Q: The target is NinG protein: MKWSVLNDYLMVSDTQPPYKVCKLLVAGEAHYRASVQGEFICTPVATAKEACGVCERHHQITYPREVA

The starting design is an 80-residue minibinder: NEPDTPYRAVLQLSPRERVVVRREGVPAGIRAELRRRLRRIARRYRRPARARRAMIYVLHMFIELYGVPLRMEIYRRPAQ

Here is the predicted structure of the unmutated complex.
């Protein structure tokens, strides 16, 4: 999946449905949180990479190309 | 109906801890709802850590829903 940076606090994936990664600065430290279809799928994580990884795993599980 | 202006909310969580939520260009209706939710959290939770966690959730929700630029600052006086 590929990500577009909309602004300093929001990234959106190129998937259907699209995922979002939201950035919040708390005392100067970044807190990222992933969502899809208006619902959060994780608790806050420290990096964008971690939040994007959550989205990728959720996407693979929820919309598999090959079902085991 | 007012022009977008910088604004911040100040929330006293304990005698030694104050949280400041900062934003740029947030519409007035969203500002009022955000302030209401943050004030409710500050009153509901006696422990600052619980209040901060609940506020972080609300801030992420507003960023996700409205794309508003929000940040949280924490001013804590050390216990001595």
């Amino acid at each position: 999946m590929k990500w577009s940076v909309l602004n300093d606090y929001l990234m959106v994936s190129d998937t259907q449905p699209p995922y979002k990664v939201c950035k919040l600065l708390v005392a100067g430290e970044a807190h990222y949180r992933a969502s899809v279809q208006g619902e959060f799928i994780c608790t806050p994580v420290a990096t964008a990479k971690e939040a994007c990884g959550v989205c990728e795993r959720h996407h693979q599980i929820t919309y598999p190309r090959e079902v085991a | 109906n007012e022009p977008d202006t910088p604004y911040r909310a100040v929330l006293q969580l304990s005698p030694r801890e104050r949280v400041v939520v900062r934003r740029e260009g947030v519409p007035a209706g969203i500002r009022a709802e955000l302030r209401r939710r943050l004030r409710r959290i500050a009153r509901r939770y006696r422990r600052p850590a619980r209040a901060r966690r609940a506020m972080i959730y609300v801030l992420h929700m507003f960023i996700e829903l409205y794309g508003v630029p929000l940040r949280m600052e924490i001013y804590r006086r050390p216990a001595q």

How does it sit on the target?

A: Every structure and outcome here is computed, and none is measured. The binder lays its second helix across the target's strands. Its Ile56, Leu59 and Ile63 gather around target Leu24, while its Tyr57, His60 and Glu64 reach target Phe40. The following loop meets target Tyr9, and the binder's third strand pairs with the target backbone at Leu25 and Ala27. This design is the current lead.

Q: Does Y57R+H60Q reduce the binder's predicted affinity?

A: Yes, predicted affinity falls sharply. Binder Tyr57 rests against target Arg33 and Phe40, whereas arginine only grazes Phe40. Glutamine at 60 loses histidine's contacts with target Leu24, His31 and Pro44, including a hydrogen bond to the His31 backbone. Losing either ring could be responsible.

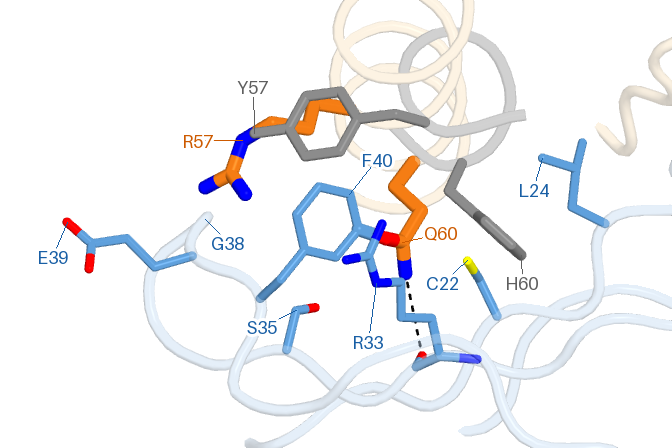
Y57R+H60Q is shown near target Leu24, Arg33 and Phe40, with old side chains gray, new ones orange and target residues blue. Throughout, dashed lines are the polar contacts of just the one model drawn; the text counts only contacts that most of the models share.

Q: How would binding shift with I63M?

A: It is expected to weaken. Methionine touches the same target residues as isoleucine, Tyr9, Cys22 and Leu24, but binder His60 loses contact with Cys22. The compact, branched isoleucine may fit this patch better than a flexible chain.

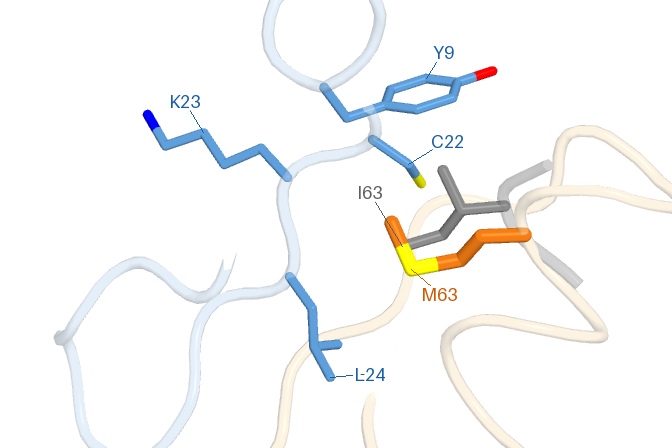
I63M is shown beside target Tyr9, Cys22 and Leu24.

Q: Is Y57E+P69L predicted to bind more strongly or more weakly?

A: More weakly. Glutamate at 57 forms a salt bridge with target Arg33 but gives up tyrosine's packing there and on Phe40. Leucine at 69 keeps proline's contact with target Tyr9, while binder His60 loses target Cys22. The bridge may be a poor trade for the ring, though neither substitution is isolated.

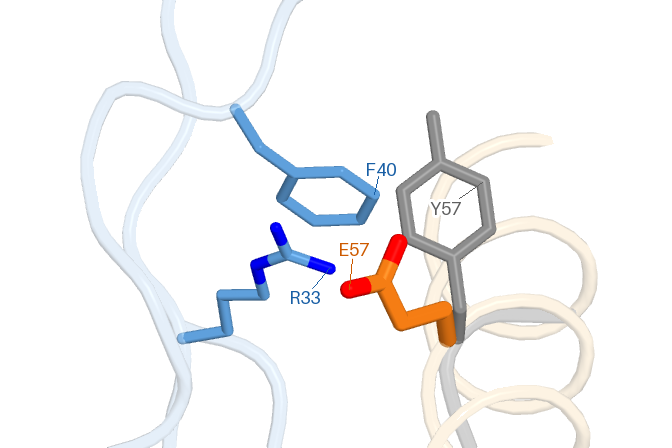
Y57E is shown with target Arg33 and Phe40.

Q: Does E64Q+M72E lower affinity?

A: Yes, predicted affinity drops greatly, and the mutant has no reliable placement. In the current lead, Glu64 forms a salt bridge with target Lys20, and Met72 lies against target Val26. The pair removes the first charge and puts another beside a nonpolar side chain, so either might matter.

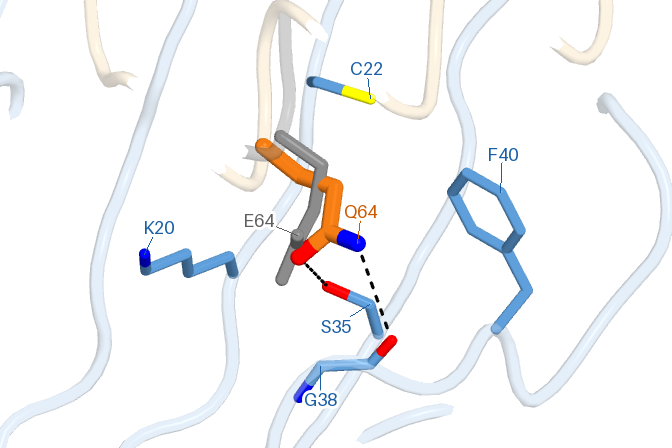
E64Q is shown among target Lys20, Cys22, Ser35 and Phe40.

Q: What would P69V do to binding?

A: Predicted binding hardly shifts. Valine covers target Tyr9 as proline does, and binder Gly67 adds a backbone hydrogen bond to target Asn7 without evident benefit. Either small nonpolar residue seems to serve, and the current lead keeps proline.

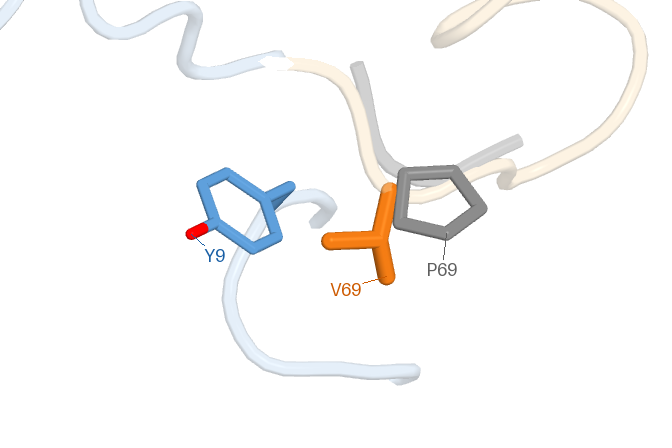
P69V is shown next to target Tyr9.

Q: Stronger or weaker with H60Y?

A: Neither; modelled binding is about equal. Tyrosine keeps histidine's contacts with target Cys22, Leu24, His31, Arg33, Phe40 and Pro44, including the hydrogen bond. It also touches target Tyr32 and bonds to its backbone, while binder Gly67 bonds to target Asn7. The site appears to accept either polar ring, but the additions bring no clear gain, so His60 stays.

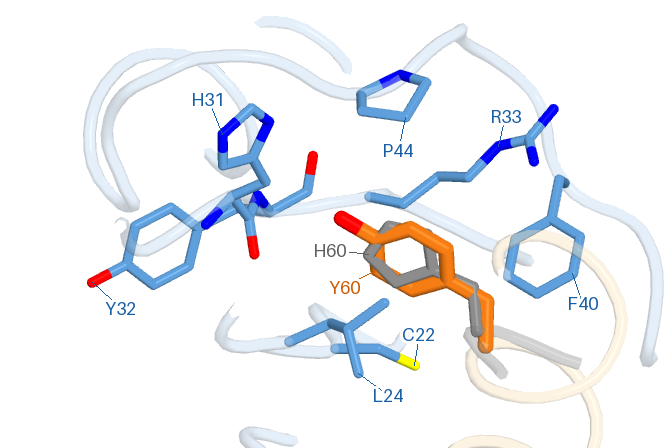
H60Y is shown with target His31, Tyr32, Arg33 and Phe40.

Q: Does I63F cost affinity?

A: Yes, a large loss is predicted. Phenylalanine keeps target Tyr9 and Cys22 but loses Leu24. Nearby, binder His60 stops packing against target His31, and binder Glu64 shifts its packing from target Ser35 to Gly38. The ring is probably too bulky to sit without disturbing its neighbors.

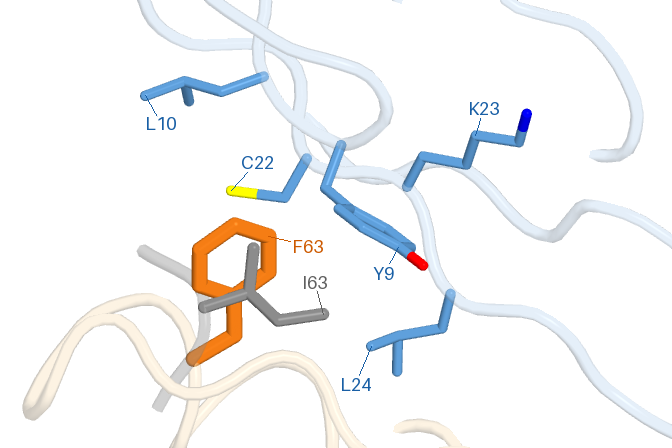
I63F is shown near target Tyr9, Cys22 and Leu24.

Q: How would binding respond to I56F?

A: It is predicted to weaken greatly. Binder Ile56 nestles against target Leu24 and Val26, and with phenylalanine no dependable bound arrangement emerges. Both are hydrophobic, so size or shape is the likely difficulty.

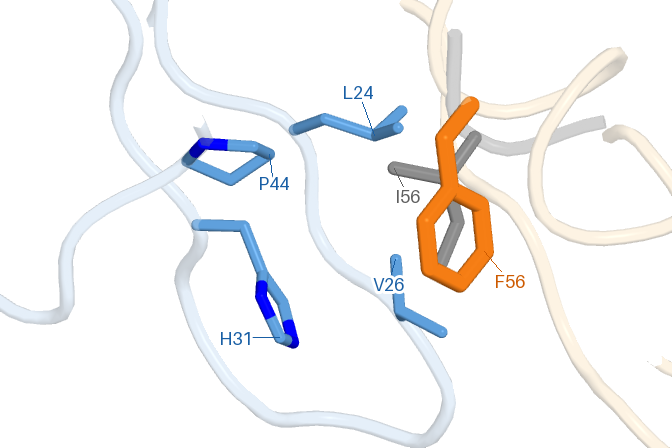
I56F is shown with target Leu24, Val26, His31 and Pro44.

Q: Is the M61T mutant stronger or weaker?

A: About equal in the prediction. Methionine and threonine both merely brush target Phe40, which may be why a smaller, more polar side chain matters little. The substitution is not kept.

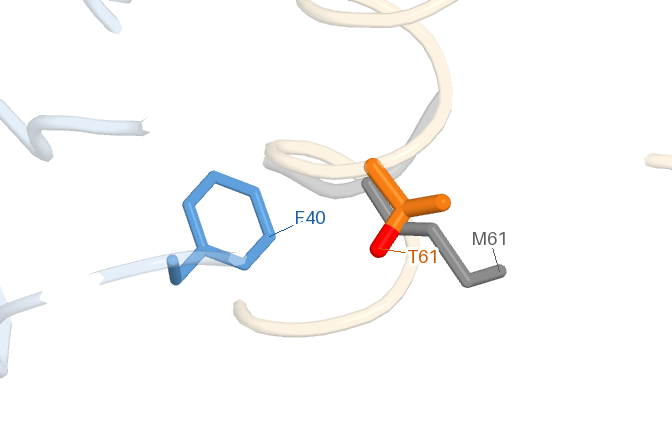
M61T is shown beside target Phe40.

Q: Does Y57M reduce affinity?

A: Yes, computed affinity decreases. Methionine scarcely reaches target Arg33 and loses Phe40. Like arginine and glutamate, it lacks the flat aromatic face that seems to let tyrosine lie against both.

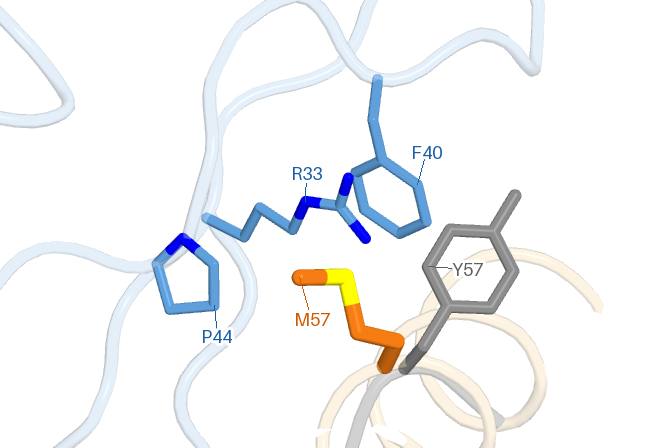
Y57M is shown with target Arg33, Phe40 and Pro44.

Q: How would binding change with M72K?

A: It is expected to weaken severely, and the pose becomes uncertain. Binder Met72 makes backbone hydrogen bonds with target Leu25 and Ala27 while covering Val26. Lysine has the same backbone groups, so the strand pairing may depend on a nonpolar side chain. The earlier M72E may suffer likewise.

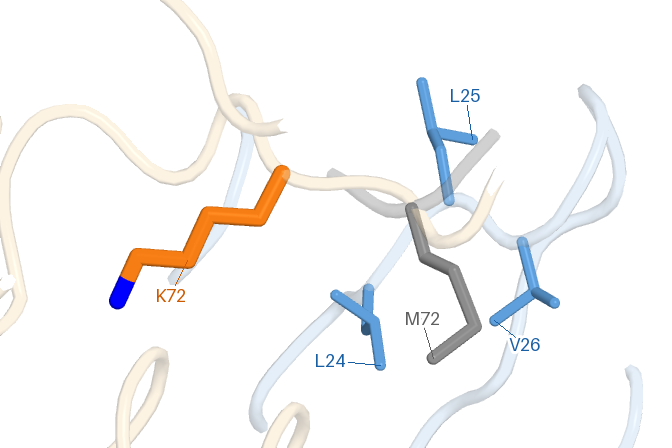
M72K is overlaid on the current lead's pose beside target Leu24, Leu25 and Val26.

Q: Stronger or weaker for H60Q+G67T?

A: Weaker, by prediction. Glutamine at 60 keeps the hydrogen bond to target His31 this time but loses Phe40 and Pro44. Threonine at 67 trades glycine's backbone bond to target Tyr9 for contact with Leu10, and binder Arg71 leaves target Leu25. The cost cannot be assigned to one substitution.

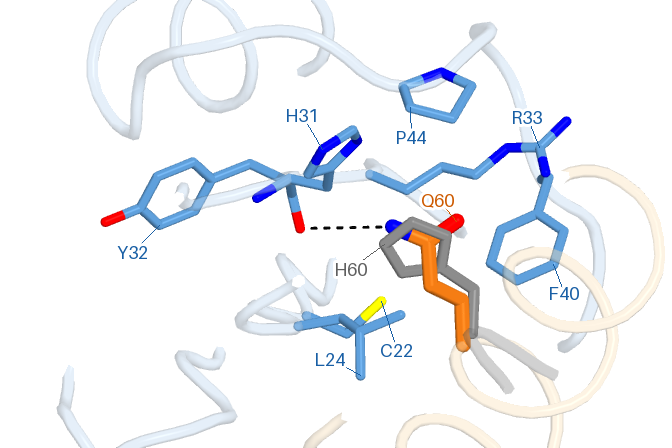
H60Q is shown among target His31, Arg33, Phe40 and Pro44.

Q: Does L59Y+I63K lower affinity?

A: Yes, predicted affinity falls steeply, with no trustworthy pose. Binder Leu59 and Ile63 both touch target Leu24 in the current lead. Added bulk, a charge in this hydrophobic patch, or both could explain the loss.

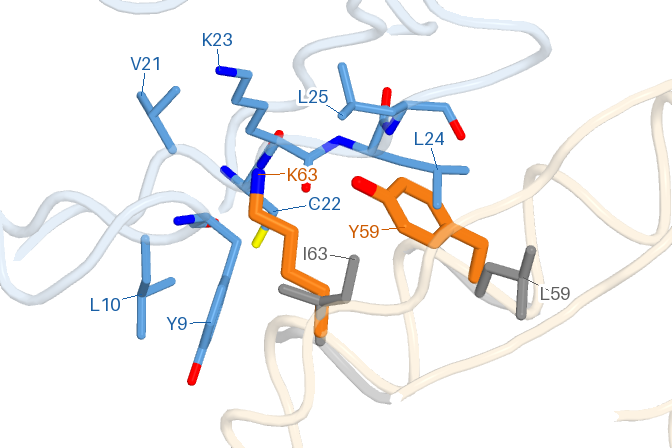
L59Y+I63K is overlaid on the current lead's pose near target Tyr9, Cys22 and Leu24.

Q: How would binding shift with L59Y alone?

A: It is predicted to weaken greatly, again without a settled pose, so this substitution is damaging even without the lysine. Tyrosine may not fit where leucine meets target Leu24. The starting design remains the current lead.

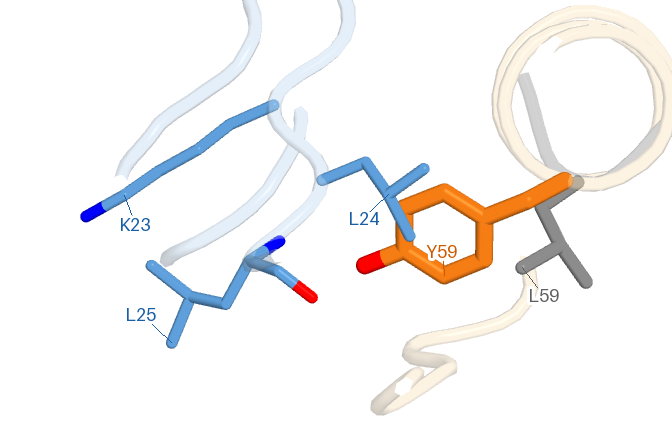
L59Y is overlaid on the current lead's pose beside target Lys23, Leu24 and Leu25.

Q: Is Y7N+E64M stronger or weaker?

A: Much stronger in the prediction, and it becomes the current lead. Methionine at 64 gives up glutamate's salt bridge and packing with target Lys20 and its hydrogen bond to Ser35. It keeps the backbone bond to Lys20, still lies against target Cys22, Ser35 and Phe40, and adds Gly38. A nonpolar chain may suit this surface by avoiding the cost of partly burying a charge. Binder position 7 makes no lasting target contact before or after, but its contribution cannot be excluded.

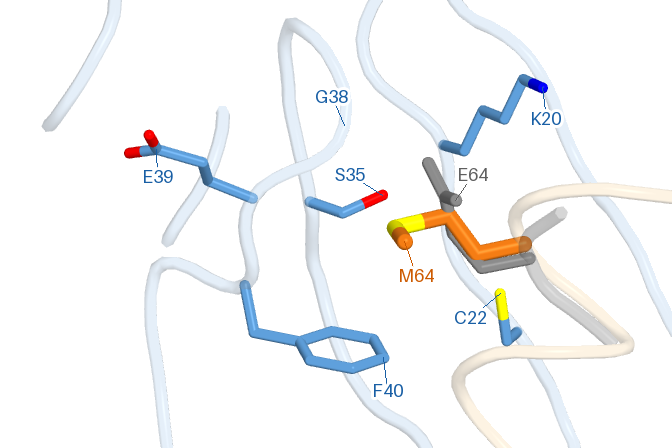
E64M is shown with target Lys20, Cys22, Ser35, Gly38 and Phe40.

Q: Does adding R47L to that lead reduce affinity?

A: No, predicted affinity increases, and the substitution is kept. Neither arginine nor leucine at this loop position steadily touches the target. Binder Gly67 regains the backbone hydrogen bond to target Tyr9 seen in the starting design, but the contacts do not explain how position 47 helps.

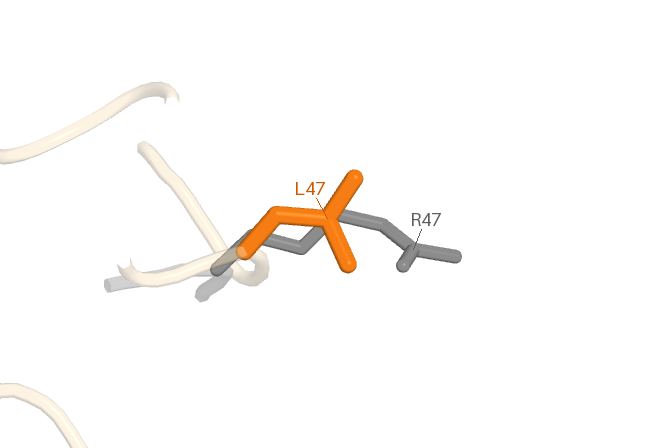
R47L is shown with no target residue close enough to draw.

Q: Which design comes out best overall?

A: The Y7N+R47L+E64M mutant, which has a confidently modelled interface and is predicted to bind far better than the start: NEPDTPNRAVLQLSPRERVVVRREGVPAGIRAELRRRLRRIARRYRLPARARRAMIYVLHMFIMLYGVPLRMEIYRRPAQ

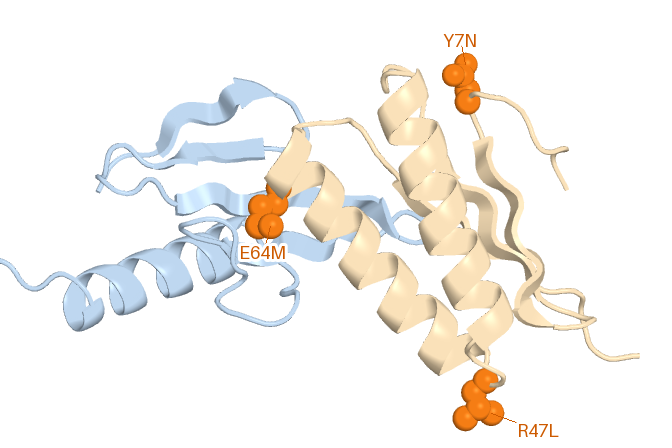
The final complex is shown with the target pale blue, the binder pale orange and the Y7N+R47L+E64M side chains as orange spheres.

Q: What does this target want from a binder?

A: The predictions favor aliphatic side chains around target Leu24, namely binder Ile56, Leu59 and Ile63. Beside target Arg33 and Phe40 they favor rings: tyrosine at binder position 57, and histidine or tyrosine at 60, bonding to the target's His31 backbone. They also favor binder Met72 over target Val26, anchoring the paired strand, and Met64 against target Cys22 and Phe40, though the latter appears only together with Asn7 in the binder. Binder Leu47 helps from outside the interface, while positions 61 and 69 tolerate threonine and valine respectively.

The predictions argue against aromatic bulk at binder positions 56, 59 and 63, methionine at 63, a charge at 72 and losing the ring at 57. Glutamine at 60 is also suspect, although it appears only alongside other substitutions.